# Reshaping a nanobody against leucine-responsive regulatory protein

The starting design was a 114-residue nanobody with no dependable modelled position on its target, the bacterial leucine-responsive regulatory protein. Every structure and binding effect described here was computed, and none was measured.

Target sequence: MDSVDWQLLDALQQDSSQSNQSLAERFGLSPATCLRRVRRLREAGWIVREAAILDPERVGALLTAVIEVSLDRQDAGALDAFETRVVAEQAVQQCYRVSPGPDFVLIATVRDMPGYQALAQRLFTTDANVRNVKAFFSVKRAKFDPRVPLPSPSEPSAAASSSRS

Starting nanobody: QVQLVESGGGLVQAEGSLRLSCLVSGDTSDANFMGWYRQAPGKQREFVARIDDFGNTGYADSVRGRFTISKDNSKKTLYLQMGSLQPEDTAVYYCRLMSESNYWGQGTQVTVSS

Predicted starting complex, target first:
Amino acid sequence: MDSVDWQLLDALQQDSSQSNQSLAERFGLSPATCLRRVRRLREAGWIVREAAILDPERVGALLTAVIEVSLDRQDAGALDAFETRVVAEQAVQQCYRVSPGPDFVLIATVRDMPGYQALAQRLFTTDANVRNVKAFFSVKRAKFDPRVPLPSPSEPSAAASSSRS
Amino acid sequence: QVQLVESGGGLVQAEGSLRLSCLVSGDTSDANFMGWYRQAPGKQREFVARIDDFGNTGYADSVRGRFTISKDNSKKTLYLQMGSLQPEDTAVYYCRLMSESNYWGQGTQVTVSS
């Protein structure tokens, strides 16, 4: 990983539909060098997958819930069992194991309140280990941005340092 | 600040029915589930049934089809309708409000004679 690789990752997480020639021109690379670097980054697993970001309003999926879940039993096996069920649900977009406070925070998108009720039945109400659920319903998605902060071009990252061992 | 008071327990013959009630007082705004648990002599307390704010219900396998949980928000009362009772259902039944602070009632005895 060098500063050019970080710049390529940053450009790709902003918009991965750019042509290889456009990327090469932006960063002063030959097209062949740019293609080789980007392929290496994908093959090394720096880019997990590439997907379009849709407008939920146009699709009709309008109800987003932020859900805090607390379990009665909190041992590793109990946490793993609940997590496995949650990540299998298509409506659940994000699942975070958290501390302190609840055991999980979920982000889910459903069509409407009956859709949420069905999800709650499947994930929470039928699971005897679920102690408490607090759902907060989004009234406006002010920001949604999957980009992660990257090291500046002049700073080596802790992740790049650990990859050398 | 939350109090739960169970009633409706007693002695009943096998195949009989009972309806338990749980009167809830205090601030319940932090709770999403209400439920019933039971403890037979010498056994651990076990889950029986729960209901959420949407009316979704969940039941233990041992009671599914025989017991019905419901609530009346205007009366602040949780119910457990128990049908087809068997001696194995003999236990102290506890109402539970499931929130950050976990609230339990004092329990009501149900005894099913053969």

Residues are numbered sequentially along each chain, not by an antibody scheme. CDR1, CDR2 and CDR3 are the nanobody's binding loops.

## Round 1: Asp30Gly

When we introduced Asp30Gly in CDR1, what we saw was looser predicted binding. The edit removed a negative charge and gave the backbone more freedom. Neither version settled convincingly on the target, so no contact explained the drop, and the starting design was kept.

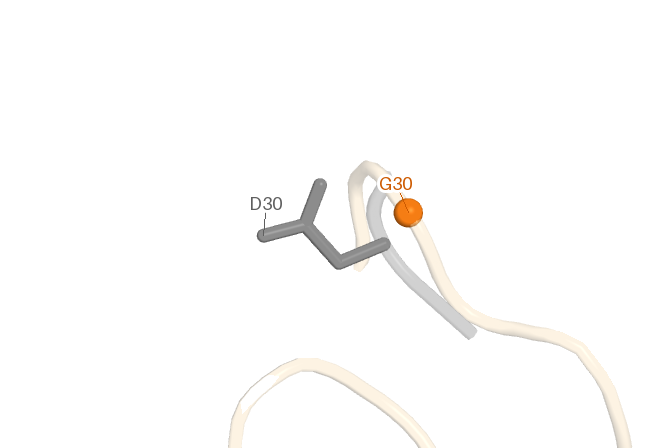
Asp30Gly, with the old binder laid onto the new pose and no target residue near enough to draw; close-ups show old side chains in gray, new ones in orange and target residues in blue. Here and below, any dashes link polar atoms that lie close in one sampled model; only those that persist from model to model count as bonds in the text.

## Round 2: Phe54His and Ser99Glu

The Phe54His and Ser99Glu variant's predicted affinity sank below that of the starting design. A CDR2 ring became more polar, and CDR3 gained a longer, acidic side chain. The placement remained uncertain, leaving no contacts to compare, and both edits were dropped.

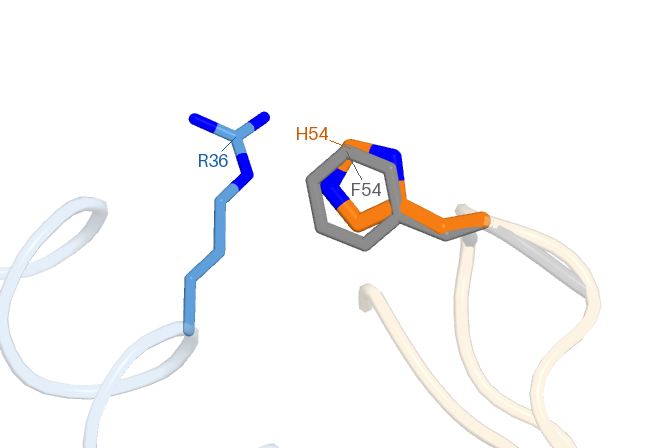
Phe54His near the target's Arg36, with the old binder laid onto the new pose.

## Round 3: Ser99Gly

When we made Ser99Gly in CDR3, predicted binding to the target went up. The nanobody now took a well-defined position, with the backbone of Gly99 hydrogen-bonded to the target's Arg131. Glycine has no side chain and can adopt backbone angles that strain other residues, which may have let the loop lie against this target strand. This became the best design so far.

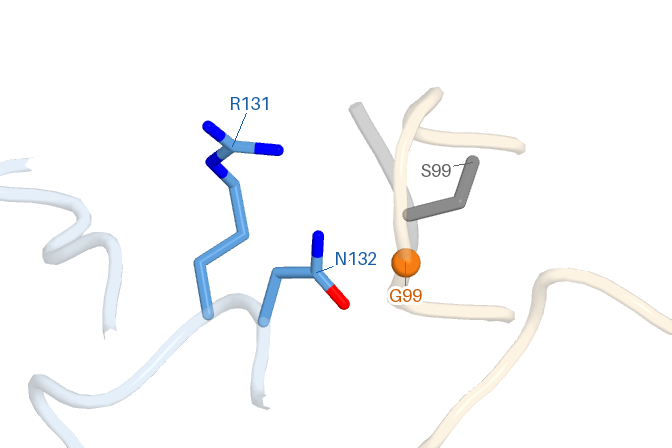
Ser99Gly beside the target's Arg131 and Asn132.

## Round 4: Asp30Glu and Gly99His

The predicted consequence of Asp30Glu with Gly99His was greatly weakened binding. The binder's Asp30 had only grazed the target's Asn132, while Gly99 had bonded to Arg131 through its backbone. Afterwards, the nanobody could not be reliably placed. Histidine may have crowded the CDR3 contact, though the paired edits could not be judged separately.

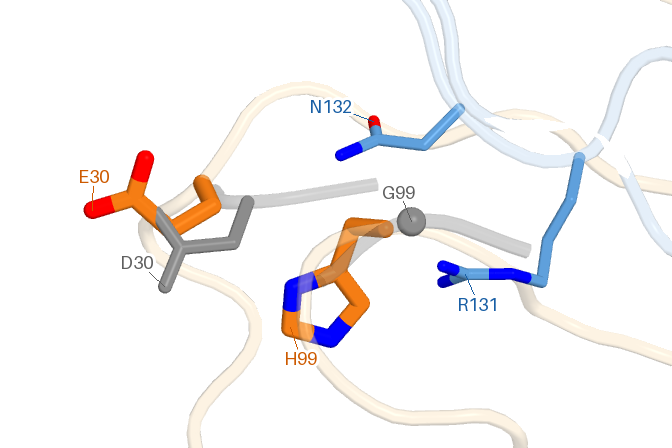
Gly99His and Asp30Glu with the target's Arg131 and Asn132, the variant laid onto the earlier pose.

## Round 5: Arg96Tyr, Met98Trp and Gly99His

Under Arg96Tyr, Met98Trp and Gly99His, predicted binding was much worse. In CDR3, Arg96 had formed a salt bridge, a pairing of opposite charges, with the target's Asp72. Met98 had brushed the target's Arg131, and Gly99 had bonded to it. With rings at all these positions, no clear pose remained. Lost charge and added bulk were both plausible causes.

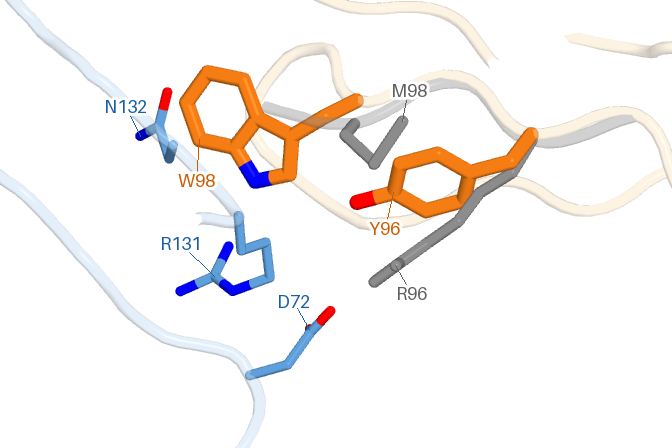
Arg96Tyr and Met98Trp with the target's Asp72, Arg131 and Asn132, the variant laid onto the earlier pose.

## Round 6: Asp53Ile

When we introduced Asp53Ile in CDR2, we saw far looser predicted binding. Asp53 had made no lasting contact with the target, yet the variant lost its defined position. The contacts did not explain this. Aspartate often stabilizes turns, so a branched, hydrophobic replacement may have disturbed the loop's shape.

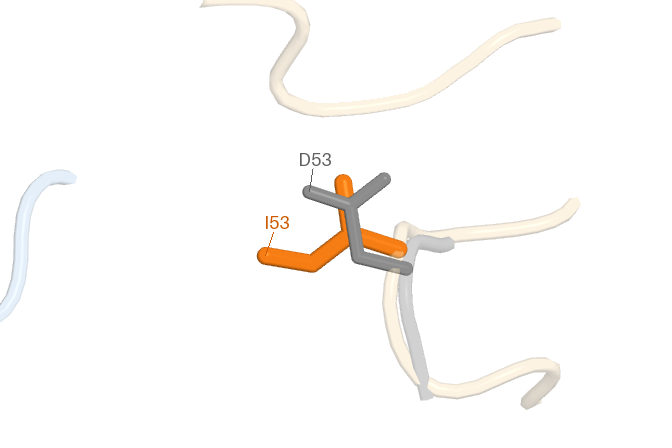
Asp53Ile, with the variant laid onto the earlier pose and no target residue close enough to draw.

## Round 7: Phe33Tyr, Phe54Leu and Arg96His

The computed affinity of the Phe33Tyr, Phe54Leu and Arg96His variant fell far below that of the best design so far. In CDR1, Phe33 had nestled against the target's Phe124, Thr125, Val130, Arg131 and Val133. The binder's Phe54 had rested on the target's helical Tyr116 and Gln117, and Arg96 had paired with its Asp72.

The variant had no trustworthy pose. Tyrosine added a hydroxyl at a largely hydrophobic patch, leucine lacked the flat ring, and histidine is shorter than arginine and mostly uncharged. Any of these could have contributed.

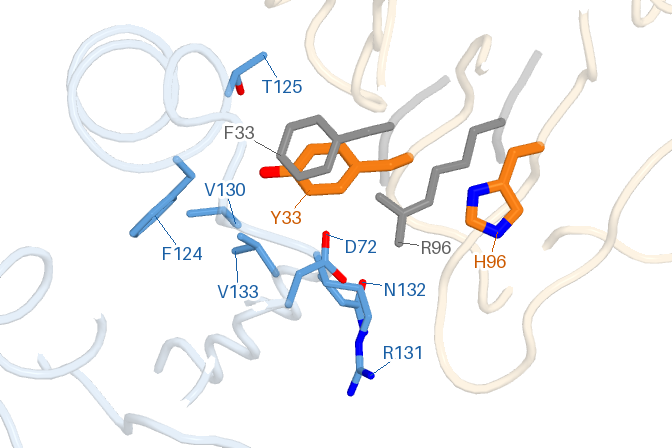
Phe33Tyr and Arg96His with the target's Asp72, Phe124, Thr125 and Val130 through Val133.

## Round 8: Gly99Ala

When we made Gly99Ala, predicted binding went down. The binder's backbone bond to the target's Arg131 gave way to an uncertain placement. Alanine adds just a methyl group, so this lone edit suggested that the position needed glycine's flexibility or had no room for a side chain. Gly99 stayed.

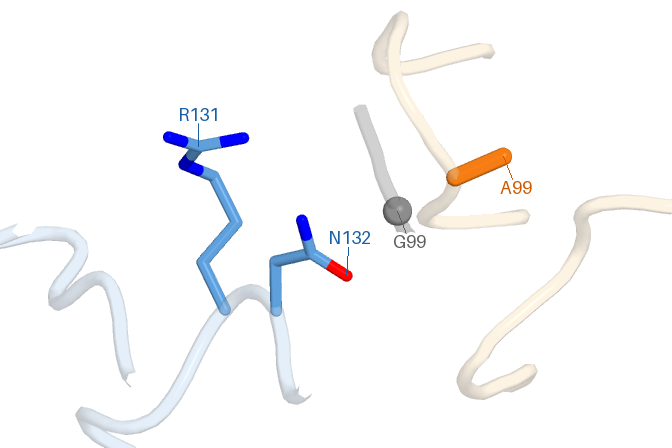
Gly99Ala beside the target's Arg131 and Asn132, the variant laid onto the earlier pose.

## Round 9: Arg50Trp and Asn102Tyr

The modelled consequence of Arg50Trp with Asn102Tyr was severely weakened binding. Arg50 in CDR2 had hydrogen-bonded to the target backbone at Phe124, Asp127, Ala128 and Val130, and pressed against Thr125 and Ala128. Asn102 in CDR3 had leaned on the target's Arg131. The variant found no clear position. Tryptophan probably could not reproduce arginine's fan of hydrogen bonds, although the tyrosine may also have mattered.

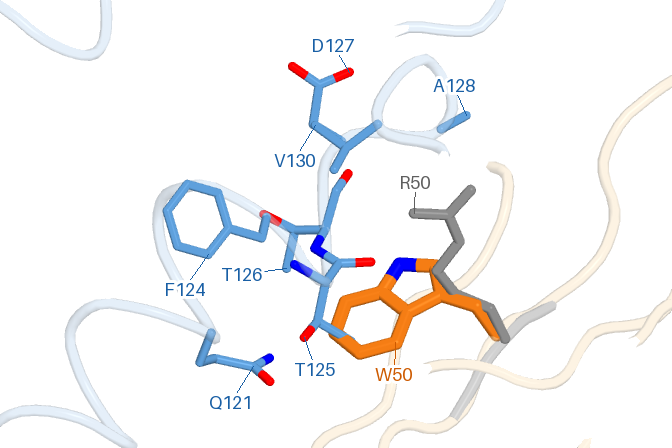
Arg50Trp with the target's Gln121, Phe124 through Ala128 and Val130, the variant laid onto the earlier pose.

## Round 10: Asn32Ser and Glu100Arg

Under Asn32Ser and Glu100Arg, predicted binding was better. In CDR1, Asn32 had rested on the target's Val133 and bonded to its backbone. The smaller Ser32 kept that bond, shifted its packing to the target's Asn132 and hydrogen-bonded there too.

In CDR3, Glu100 had made a hydrogen bond to the target's Asn132 and a salt bridge with Lys134. Arg100 gave these up and bonded through its backbone to the target's Arg131. A close fit along the strand may have mattered more than the charge pair. Both edits were carried forward, their separate contributions unknown.

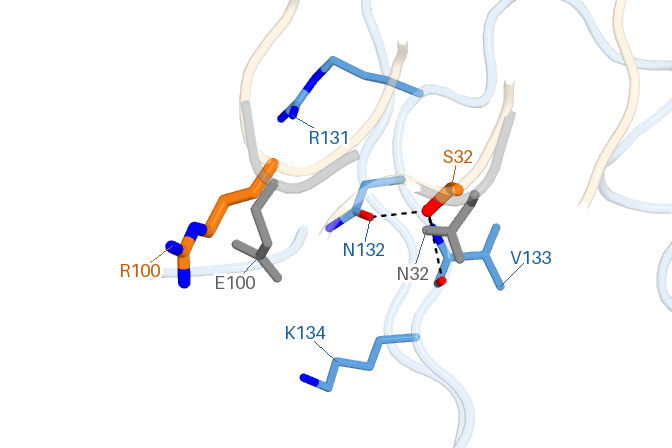
Asn32Ser and Glu100Arg along the target's Arg131, Asn132, Val133 and Lys134.

## Round 11: Phe33Leu and Ser101Val

When we introduced Phe33Leu and Ser101Val, the predictions showed much looser binding. The binder's Phe33 had covered the patch around the target's Phe124, Val130 and Val133, whereas Ser101 in CDR3 had no consistent contact. The pose became unreliable. Leucine may have fitted the patch less well than a flat ring, but valine could also have altered CDR3.

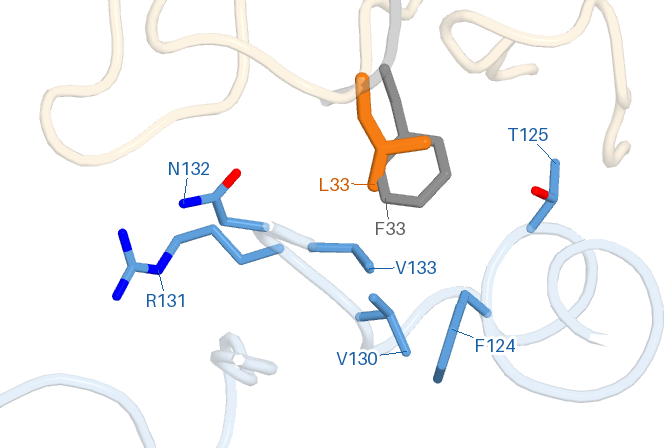
Phe33Leu with the target's Phe124, Thr125 and Val130 through Val133.

## Round 12: Asn102Val

The Asn102Val variant's predicted affinity dropped far below that of the best design so far. The binder's Asn102 had only skimmed the target's Asp72 and Arg131, yet with valine the nanobody could not be placed with confidence. Such light contacts did not account for so large a loss in this version of CDR3, and the edit was set aside.

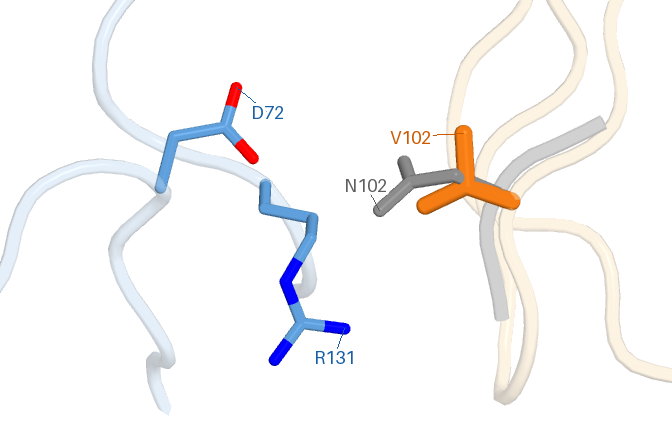
Asn102Val near the target's Asp72 and Arg131, the variant laid onto the earlier pose.

## Round 13: Ser32Asn, Asn56Leu and Arg100Asp

When we made Ser32Asn, Asn56Leu and Arg100Asp, predicted binding went down sharply. The binder's Asn32 kept the hydrogen bond to the target's Asn132, but lost the packing there and the bond to Val133. In CDR2, Asn56 had hydrogen-bonded to the target's Gln117, including its backbone, and lain against Gln121 and Thr125. Leu56, whose side chain cannot hydrogen-bond, merely rested on Gln117.

Nearby, the binder's Asp52 lost its bond to the target's Thr125, and Arg50 lost bonds to the target backbone at Phe124 and Thr125 while gaining one at Ala128. The binder's Asp100 traded a backbone bond to the target's Arg131 for a salt bridge with Lys134, which apparently could not offset the wider losses.

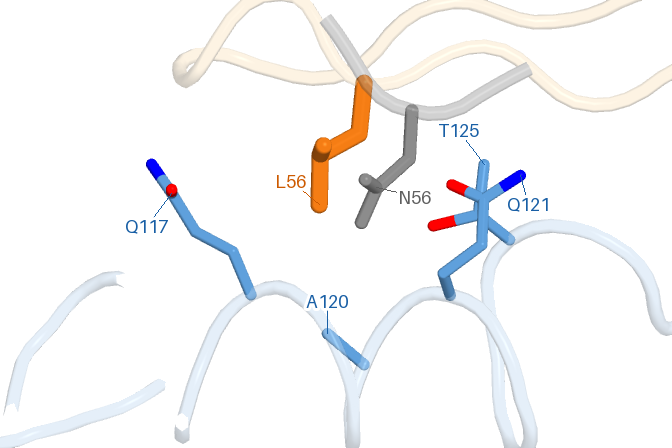
Asn56Leu against the target's Gln117, Ala120, Gln121 and Thr125.

## Round 14: Gly99Glu

The predicted consequence of Gly99Glu was greatly weakened binding. The binder's Gly99 had bonded to the target's Arg131, and with glutamate no defined pose survived. An acid might seem a natural partner for arginine, but this contact ran through the binder's backbone. As with alanine, space or loop shape seemed to be the constraint.

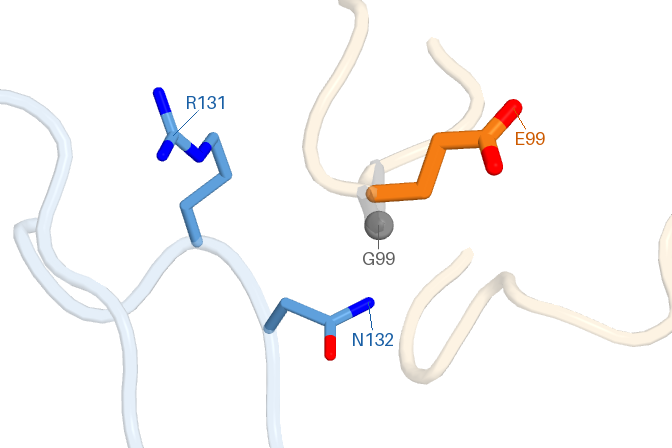
Gly99Glu beside the target's Arg131 and Asn132.

## Round 15: Met98Ser

Under Met98Ser, predicted binding was better. The binder's Met98 had hardly reached the target's Arg131, whereas Ser98 hydrogen-bonded to that residue's backbone. The binder's Asn102 also settled against Arg131. A short, polar side chain probably suited this strand better than a long, hydrophobic one, and the edit was kept.

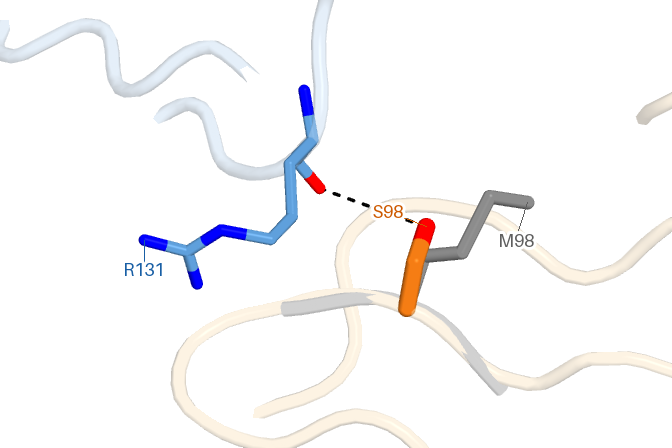
Met98Ser beside the target's Arg131.

## Round 16: Gly58Ala, Ser101Asp and Asn102Val

When we introduced Gly58Ala, Ser101Asp and Asn102Val, we saw tighter predicted binding. In CDR2, Gly58 had grazed the target's Thr125 and Thr126, and Ala58 now packed against Thr125, plausibly through its added methyl. The binder's Asp101 lightly touched the target's Arg131, where serine had made no steady contact. Val102 leaned on Arg131 as asparagine had, and Ser98 now packed there too.

All three edits were kept, though none could be credited alone. Asn102Val had fared badly in round 12, so its effect seemed to depend on the rest of the binder, which now included Ser98, Asp101 and Ala58.

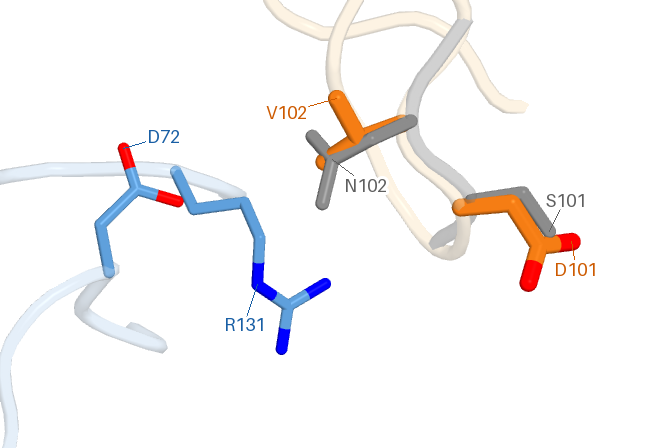
Asn102Val and Ser101Asp with the target's Asp72 and Arg131.

## Round 17: Arg50Ser

The Arg50Ser variant's predicted affinity sank far below that of the best design so far. The binder's Arg50 had bonded to the target backbone at Phe124, Thr125, Asp127 and Val130 and lain against Ala128. With serine, the placement became uncertain. Serine was probably too short to span this helix end and loop, and this lone edit supported a central role for arginine.

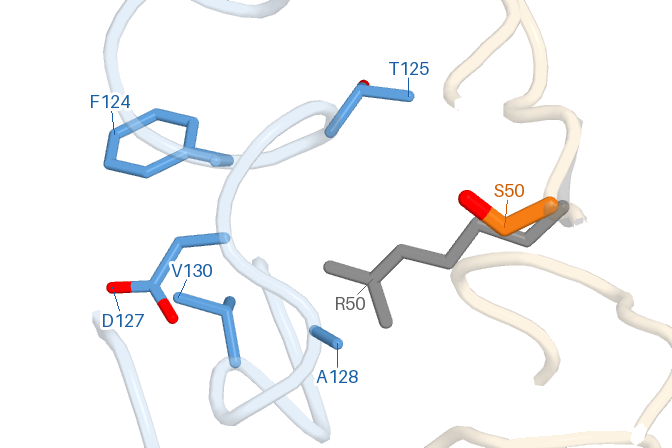
Arg50Ser with the target's Phe124, Thr125, Asp127, Ala128 and Val130, the variant laid onto the earlier pose.

## The final design and what the target wants

The best design overall came from round 16 and carried Asn32Ser, Gly58Ala, Met98Ser, Ser99Gly, Glu100Arg, Ser101Asp and Asn102Val. Its predicted binding was far better than the starting design's, and its interface was modelled with confidence.

Final nanobody: QVQLVESGGGLVQAEGSLRLSCLVSGDTSDASFMGWYRQAPGKQREFVARIDDFGNTAYADSVRGRFTISKDNSKKTLYLQMGSLQPEDTAVYYCRLSGRDVYWGQGTQVTVSS

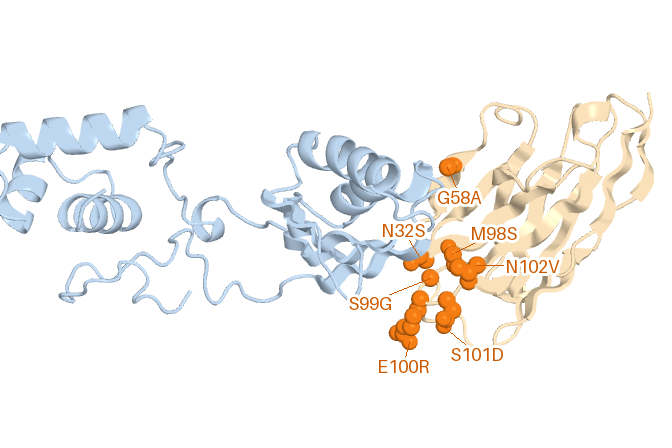
The whole final complex, with the target pale blue, the binder pale orange and side chains that differ from the start as orange spheres.

Along the target strand from Arg131 to Val133, the predictions favored small binder residues and backbone hydrogen bonds: glycine at 99, serine at 98 and, as part of a paired edit, serine at 32. The binder's Arg100 also bonded through its backbone, despite lying near the like charge of the target's Lys134. Val102 packed on the target's Arg131 but was favored only alongside other changes.

At the target's helix end and loop, they favored the binder's Arg50, long and rich in hydrogen-bond donors, with Phe33 on the neighboring hydrophobic patch and the framework's Phe47 against the target's Ala128. Along the helix, the binder's aromatic Phe54, polar Asp52 and Asn56, small Ala58 and the backbone of Thr57 completed the fit, while Arg96 paired with the target's Asp72. Evidence for these residues, apart from Arg50, came from contacts or combined edits.

The predictions argued against any side chain tried at binder position 99, against replacing Arg50, and against isoleucine at 53, even though that position had no steady target contact. They also gave no support to pursuing a salt bridge with the target's Lys134 at the expense of backbone hydrogen bonds.